Editing a minibinder against an anti-sigma factor antagonist

The target was an anti-sigma factor antagonist from Streptomycetaceae, possibly a single domain of the protein. Its binding site spanned a largely helical face and the neighboring loops. The 71-residue binder met it with two helices and the loop connecting them.

Target sequence: MSTRLVVLPANREQDEQVVLELTGELDLDSEGTLAAVVGAVLESGRPWIVLDCTGLAFCDSRGMNALLTVQRSAQAAGGALVLAAIGGHVRQVLALAGVDQVIPTAAGVDEGIGLLAAIRADVTPDRPGAAT

Starting binder: PPEPPLSEAEYLAVAARILAKVREALQAQLRALAYGGLDDPDRLYPLNDALYSEEERREHKRAWRRYKAAQ

Predicted complex (target, then binder):
């Protein structure tokens, strides 16, 4: 059986933001899984999303495209999407491509939640909110 | 015959070479956002298929497997 991506909501008490746990490989074969889960969260009216990348083991150019696409979808729905807890070589690979300069990233899930709260609180993008 | 394993440094070097076009495209998008201020979010397009070939994607995955096998 080939390696695949699993995307599951985290069991957290924070209702205004959704944390999605990514486990496995994000590439051409799994980009649809990410798109489907994020799409369902957006359709439920929850456009503030943290992707917990603790379990993300591999990401190629198609996976990066999938990340950019779901970020755009969250923005179009009036929210935002951030990446959190990217570790190991995957973090370095995303940095080599510059994805971390386009998608807000945080060292951990709690920091990512705080980053989204700051973005949400900011009425104008020229000054981060004081929500932390 | 099986391909030799890759160290982390060797893997990252392969990844950097394969992802160079992706990096340049994202840098161009960042410059467009910076110079135009807060532009339409739709200006962050999905990466064009011409920026990555099937062969380069397979090469990246193969290098990853060689690196993973060394762990």
């Amino acid at each position: 059986m080939s390696t695949r991506l699993v995307v599951l909501p985290a069991n957290r008490e924070q209702d205004e933001q959704v944390v999605l746990e990514l486990t496995g490989e994000l590439d051409l074969d799994s980009e649809g899984t990410l798109a489907a889960v994020v799409g369902a969260v957006l359709e439920s009216g929850r456009p503030w999303i943290v992707l917990d990348c603790t379990g993300l083991a591999f990401c190629d150019s198609r996976g990066m495209n999938a990340l950019l696409t779901v970020q755009r979808s969250a923005q179009a729905a009036g929210g935002a999407l951030v990446l959190a807890a990217i570790g190991g070589h995957v973090r370095q690979v995303l940095a080599l491509a510059g994805v971390d300069q386009v998608i807000p990233t945080a060292a951990g899930v709690d920091e990512g939640i705080g980053l989204l709260a700051a973005i949400r609180a900011d009425v104008t993008p020229d000054r981060p909110g004081a929500a932390t | 015959p099986p391909e030799p394993p890759l160290s982390e440094a060797e893997y990252l070097a392969v990844a950097a070479r394969i992802l160079a076009k992706v990096r340049e495209a994202l840098q161009a998008q960042l410059r467009a956002l910076a110079y135009g201020g807060l532009d339409d979010p739709d200006r962050l397009y999905p990466l064009n298929d011409a920026l990555y070939s099937e062969e380069e994607r397979r090469e990246h995955k193969r290098a990853w497997r060689r690196y993973k096998a060394a762990q």

All structures and outcomes here are unverified predictions from a structural model. Each mutant was compared with the parent, meaning the best design up to that point, which began as the starting binder. Edits always refer to binder residues.

Mutant 1 combined Leu19Asp, Leu38Phe and Trp64His. In the first helix, Leu19 lay against target Ser61, Met64 and Ala97; in the second, Trp64 rested on target Ala57, Phe58 and His89. Loop residue Leu38 had no steady partner. My read of the prediction was a large loss in affinity. No reliable complex emerged, plausibly because polar side chains replaced hydrophobic ones at two packing sites.

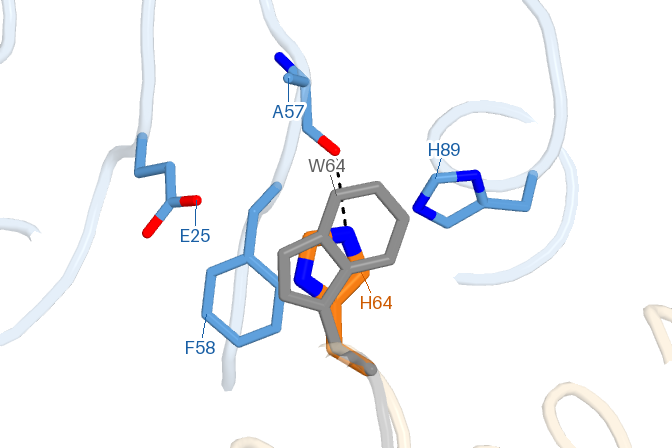
Trp64His near target Ala57, Phe58 and His89, with the old side chain gray, the new one orange and target residues blue. Each close-up shows one of several predicted models, with close polar atoms joined by dashes; the text counts only contacts that most of the models share.

Mutant 2 paired Ala16Val with Pro46Leu. Ala16, in the first helix, touched target Leu96, while loop residue Pro46 grazed target Asn65, Thr69 and Arg72. In summary, the model predicted a setback. Val16 still met Leu96 and Leu46 only brushed Asn65, but binder Leu19 lost target Ala97 and binder Leu47 lost target Leu68. The branched valine may have disturbed the helix's seating.

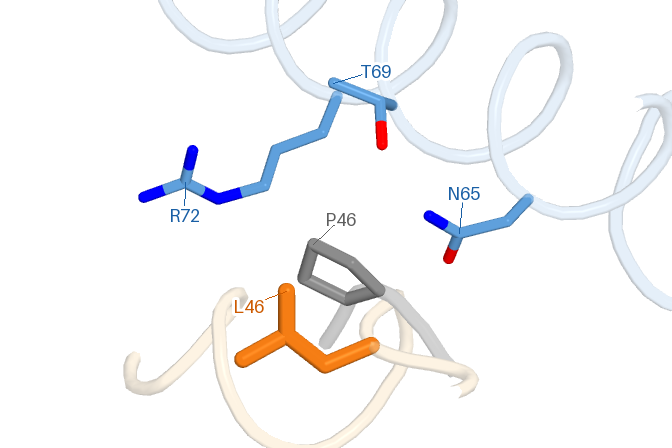
Pro46Leu beside target Asn65, Thr69 and Arg72.

Mutant 3 carried Tyr11Leu and Glu54Leu. Tyr11, in the first helix, covered target His89 and Val93; Glu54, in the second, made no lasting contact. As a variant of the parent, it was predicted to be a much weaker binder. Its placement was uncertain, and losing tyrosine's broad ring seemed the likelier cause.

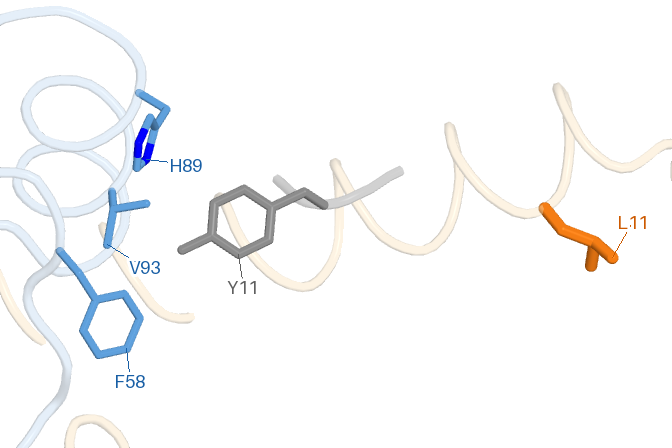
Tyr11Leu overlaid on the parent's pose, with target Phe58, His89 and Val93.

Mutant 4 joined Leu26Ile and Leu30Phe, both in the first helix, with Pro46Leu in the loop. Leu26 had touched target Val99 and Val102, and Leu30 target Gln101 and Val102. Its predicted binding paralleled the parent's, so the edits were not kept. Both new helix residues retained Val102, and Leu46 reached target Thr69. Hydrophobic cover of Val102 apparently tolerated some change in shape.

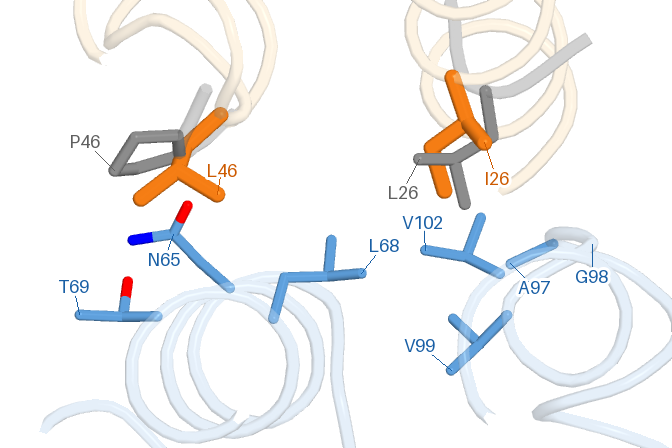
Leu26Ile and Pro46Leu with target Asn65, Thr69, Val99 and Val102.

Mutant 5 introduced Leu26Trp and Gln27Thr, replacing the leucine over the target's two valines and a glutamine hydrogen-bonded to target Gln101. It showed far poorer computed binding. Trp26 met target Leu68 and Val102, while Thr27 had no steady partner. An oversized ring, the missing hydrogen bond, or both could have been responsible.

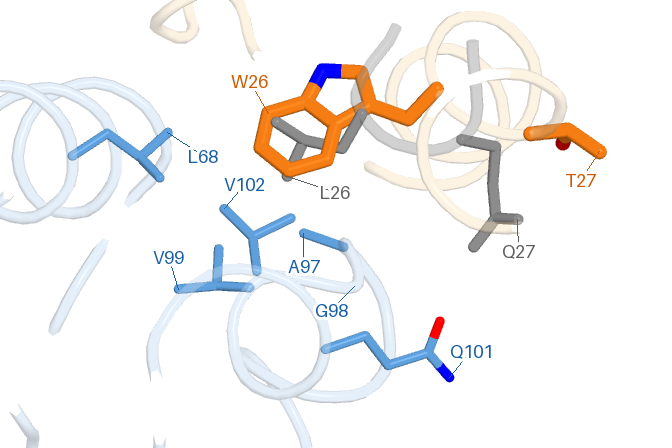
Leu26Trp and Gln27Thr near target Leu68, Val99, Gln101 and Val102.

Mutant 6 combined Ala16Val, facing target Leu96, with Pro41Ala in the loop and Glu54Lys; neither Pro41 nor Glu54 had a regular partner. My guess from the model was that it weakened binding. Ala41 skimmed target Arg72, and binder Leu19 again lost target Ala97. Seeing that loss in both valine mutants suggested that position 16 suited a small residue.

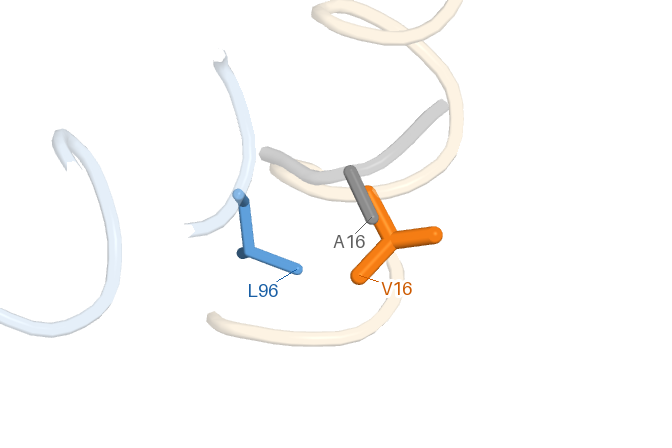
Ala16Val against target Leu96.

Mutant 7 carried Glu8Arg, Leu26Met and Leu38Asn. Glu8, early in the first helix, hydrogen-bonded to target Gln92; Leu26 covered the target valines, and Leu38 was free. I read the prediction as no real difference, and the parent stayed. Arg8 kept the Gln92 bond and added target His89 and the Gly88 backbone. Flexible Met26 reached target Leu68, Gly98 and Val102, but binder Leu47 lost Leu68, perhaps offsetting these additions.

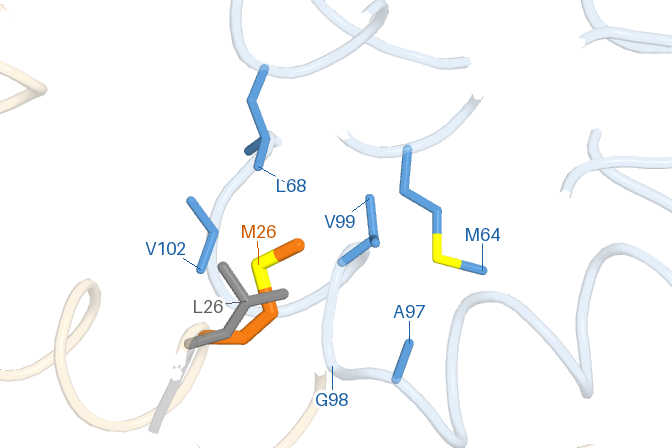
Leu26Met among target Leu68, Gly98, Val99 and Val102.

Mutant 8 combined Leu44Arg, Pro46Gln and Trp64Phe. In the loop, Leu44 touched target Val102 and Pro46 made only glancing contacts; Trp64 sat on target Ala57, Phe58 and His89. The computed verdict was an improvement, and this became the parent. Phe64 preserved those contacts with a smaller ring, Gln46 settled against target Arg72, and Arg44 brushed target Gln75. Binder Leu47 also gained target Met64. A better-seated loop may have helped, though no edit was tested alone.

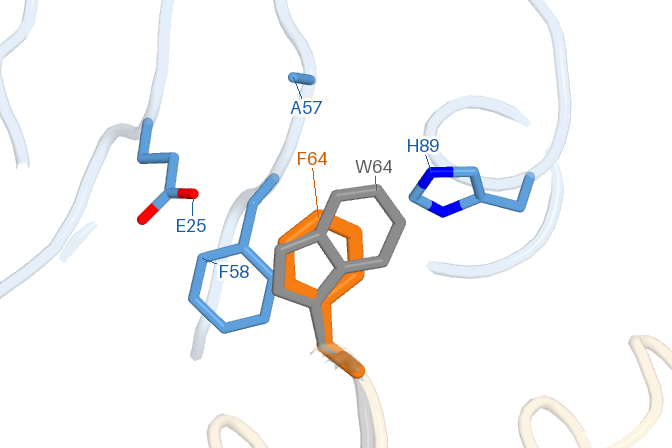
Trp64Phe with target Ala57, Phe58 and His89.

Mutant 9 paired Leu19Phe with Leu26Phe, enlarging the leucines over target Ser61, Met64 and Ala97 and over target Val99 and Val102. It was predicted to be a weaker binder than the parent. Phe19 added target Val93 and Leu96, and Phe26 added Gly98. However, binder Tyr45 lost its backbone hydrogen bond to target Arg72, and binder Leu47 left target Leu68. Extra bulk may have been accommodated at the loop's expense.

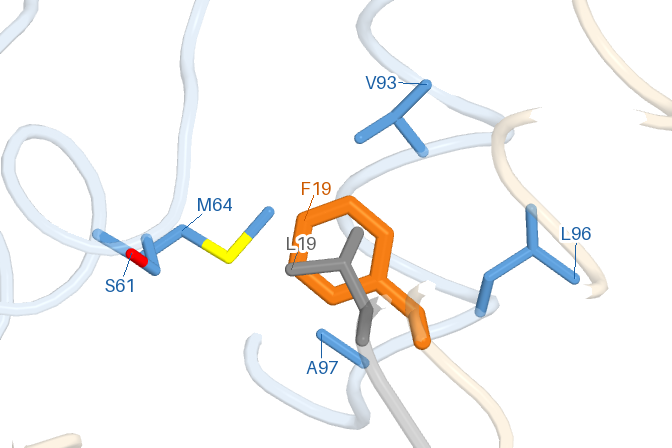
Leu19Phe among target Ser61, Met64, Val93, Leu96 and Ala97.

Mutant 10 introduced Leu26Val, Gln46Ser and Tyr67Leu. Leu26 had covered the target valines, Gln46 target Arg72, and Tyr67, in the second helix, target His89. Its modelled binding underperformed the parent's. Leu67 kept His89, but Val26 touched only target Gly98 and Ser46 had no stable contact. The shorter side chains probably could not reach their former partners.

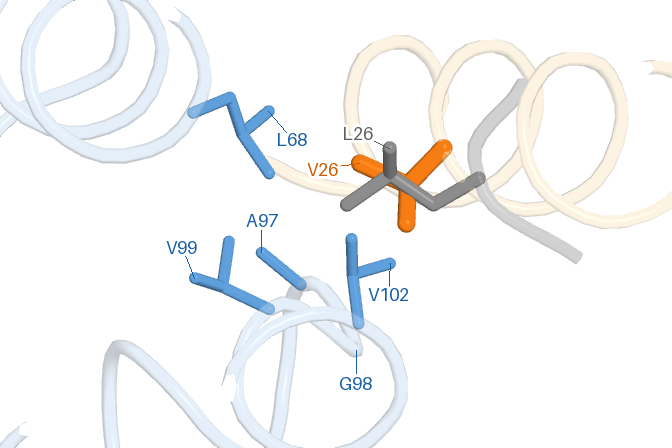
Leu26Val near target Gly98, Val99 and Val102.

Mutant 11 carried Arg23Leu and Asp49Tyr. From the first helix, Arg23 hydrogen-bonded to the backbone of target Ala95 and Leu96 and leaned on Ala97. Loop residue Asp49 formed a salt bridge with target Arg62. The mutant showed much poorer predicted binding. The model could not place it with confidence, perhaps because both polar attachments were removed together.

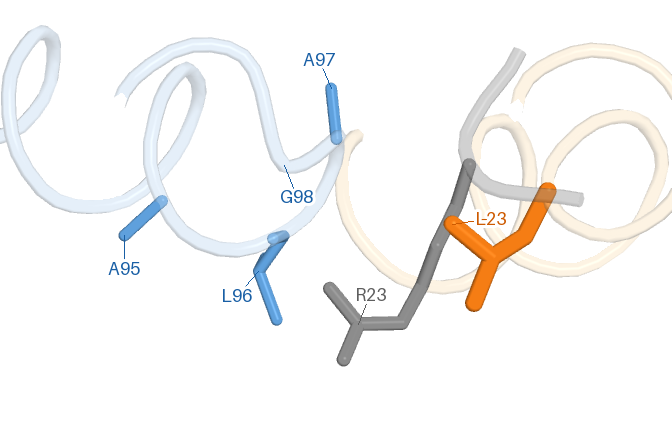
Arg23Leu beside target Ala95, Leu96 and Ala97.

Mutant 12 combined Asp42Glu, Leu47Met and Tyr67Thr. In the loop, Asp42 made a backbone hydrogen bond to target Arg72, while Leu47 lay on target Met64, Asn65 and Leu68, with a backbone bond to Asn65. Tyr67 touched target His89. I expected from the model that these edits weakened binding. Met47 and Thr67 kept their packing partners, but both backbone bonds vanished and binder Phe64 lost His89. A looser fit in both regions was a plausible explanation.

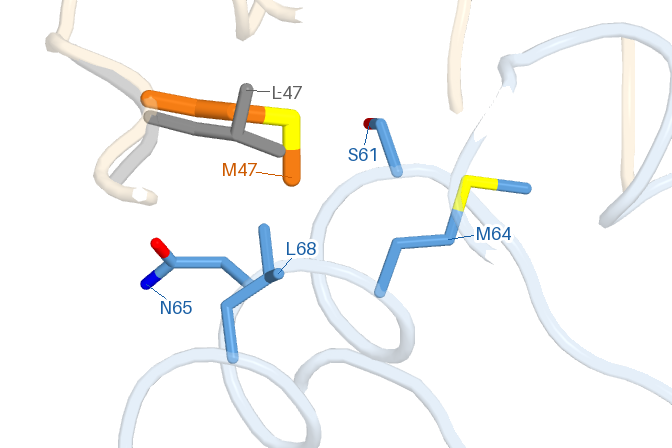
Leu47Met against target Met64, Asn65 and Leu68.

Mutant 13 paired Ala15Arg with Phe64Leu. Ala15, in the first helix, lightly touched target Val93 and Leu96, and Phe64 occupied the patch formed by target Ala57, Phe58 and His89. My reading was a large predicted loss in affinity. No dependable arrangement was found. Arginine may have crowded a hydrophobic surface, while leucine lacked a flat aromatic face.

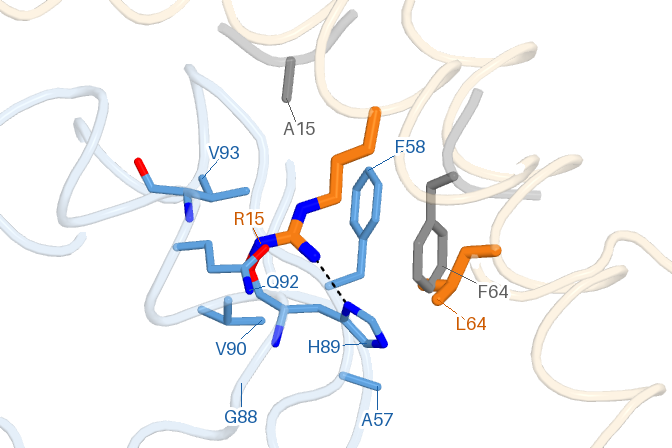
Phe64Leu and Ala15Arg near target Ala57, Phe58, His89 and Val93.

Mutant 14 carried Leu19Val, Arg23Leu and Arg44Gln. Leu19 had met target Ser61, Met64 and Ala97, Arg23 had bonded to the target backbone, and Arg44 had grazed target Gln75. The prediction amounted to a major setback. The binder shifted: Val19 touched target Leu96 and Ala97, Leu23 only brushed Leu96, and Gln44 was unengaged. Binder Tyr11, Ala16 and Leu26 also lost contacts, suggesting that the shortened side chains had unseated the first helix.

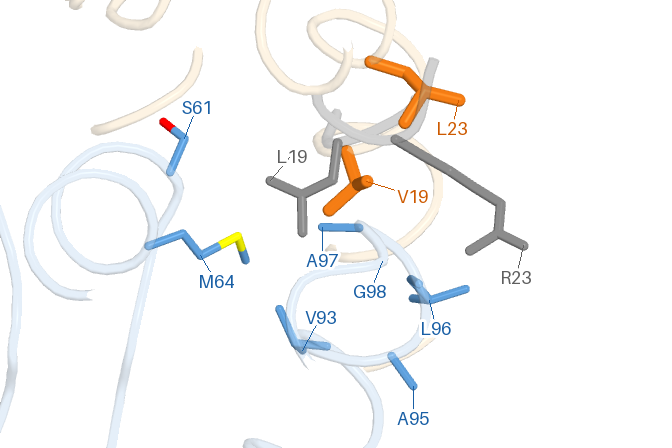
Leu19Val and Arg23Leu with target Ser61, Met64, Leu96 and Ala97.

Mutant 15 introduced Val22Leu, Lys61Val and Phe64Ile. Val22, in the first helix, skimmed target Ser61, Met64 and Ala97. Lys61, in the second, formed salt bridges with target Glu25 and Asp27 and, like Phe64, touched target Phe58. This was predicted to be a far weaker binder. Its binding position was unresolved, plausibly because the second helix gave up both a charge pairing and a ring.

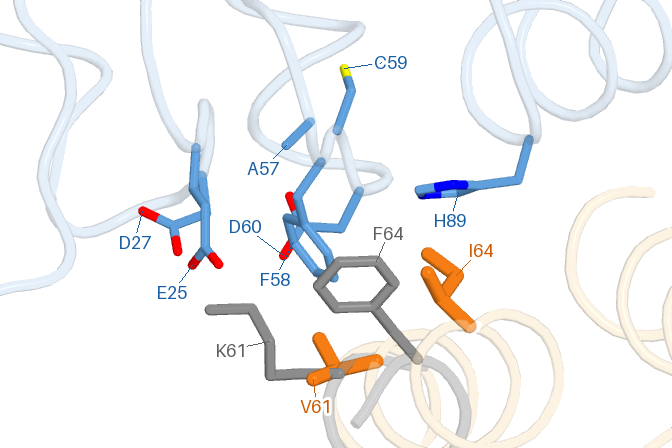
Phe64Ile and Lys61Val near target Glu25, Asp27, Phe58 and His89.

Mutant 16 combined Leu12Lys, Arg23Lys and Phe64Leu. Leu12, in the first helix, lay against target Gln92, Arg23 bonded to the target backbone, and Phe64 covered the patch around target Phe58. Computed binding fell far short of the parent's. No trustworthy complex formed. Lysine preserved the charge at 23 without arginine's hydrogen-bonding geometry, but the ring lost at 64 was an equally good suspect.

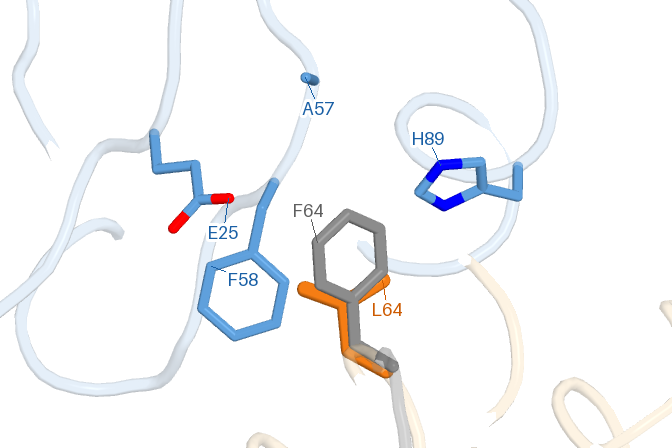
Phe64Leu superposed on the parent's pose, with target Ala57, Phe58 and His89.

Mutant 17 paired Leu30Ile, where leucine touched target Val102, with Phe64Val at the same Phe58 patch. It showed much poorer modelled binding. Again the binder had no convincing placement. This had happened with every aliphatic residue tried at 64, which implicated the missing ring, although other edits were always present.

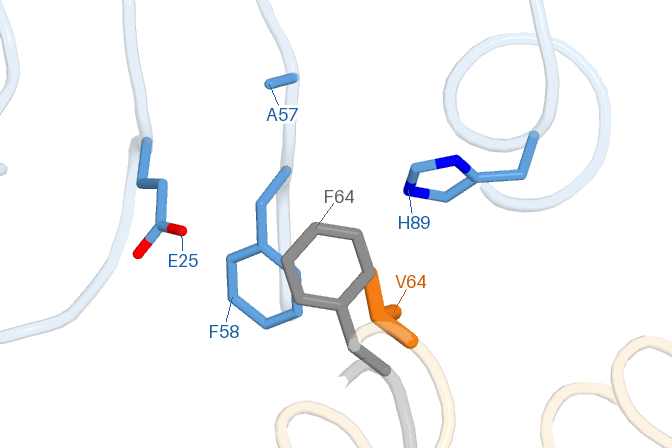
Phe64Val beside target Ala57, Phe58 and His89.

Mutant 18 carried Leu30Arg and Pro41Arg. Leu30 rested on target Val102, while Pro41 had no steady partner. My guess from the prediction was that the pair strengthened binding, and it became the parent. Arg30 kept Val102 and both packed against and hydrogen-bonded to target Gln101. Arg41 reached target Ile119, and binder Arg44 settled on target Gln75. Arginine's long hydrocarbon stem and polar tip probably suited this mixed surface, though the two contributions were not separated.

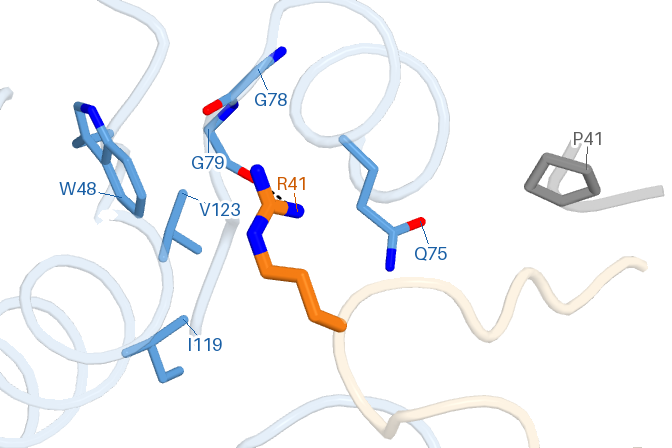
Pro41Arg near target Gln75, Ile119 and Val123, with the old binder overlaid on the new pose.

Mutant 19 combined Arg23Tyr, Arg41Thr and Arg57Leu. Arg23 had bonded to the backbone of target Ala95 and Leu96, Arg41 had touched target Ile119, and Arg57, in the second helix, target Leu28, Asp60 and Arg62. I read the model as showing no real difference, so the parent stayed. Tyr23 lay on target Ala97 and Gly98, Thr41 met Val123, and Leu57 kept Asp60 and Arg62. Tyrosine's packing and a regained bond from binder Gln27 to target Gln101 may have compensated for the lost backbone bonds.

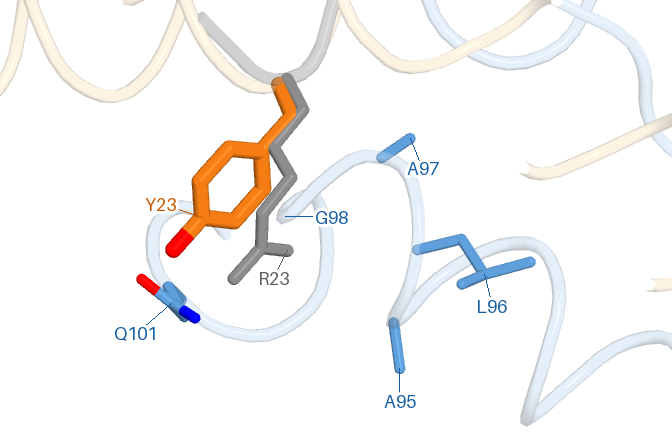
Arg23Tyr beside target Ala95, Leu96, Ala97 and Gly98.

The best design overall was mutant 18, carrying Leu30Arg, Pro41Arg, Leu44Arg, Pro46Gln and Trp64Phe. It was predicted to bind far better than the starting design, with a confidently modelled interface.

Final binder: PPEPPLSEAEYLAVAARILAKVREALQAQRRALAYGGLDDRDRRYQLNDALYSEEERREHKRAFRRYKAAQ

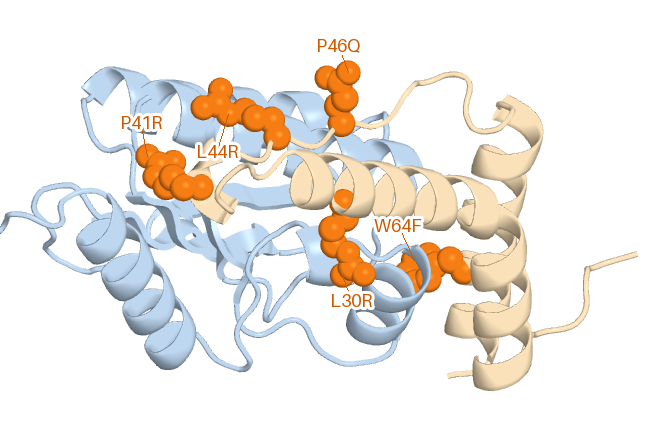
The final complex, with the target pale blue, the binder pale orange and side chains that differ from the start as orange spheres.

For this target, the predictions favored a hydrophobic first helix of carefully matched size: Tyr11 over target His89 and Val93, a small Ala16 against Leu96, Leu19 on Met64 and Ala97, and a medium-sized residue at 26 reaching Val102. Position 23 accepted arginine or tyrosine, and arginine at 30 served target Gln101 and Val102 together. In the loop, they favored Leu47 on target Met64, Asn65 and Leu68, with long polar residues toward target Arg72 and Gln75. The second helix did best with a hydrophobic aromatic ring at 64 against target Phe58, and Lys61 facing target Glu25 and Asp27.

Because edits came in groups, the warnings were inferences. The predictions argued against aliphatic residues or histidine at 64, added bulk at 15 or 16, replacing Leu19, leucine or lysine at 23, and either valine or aromatic rings at 26.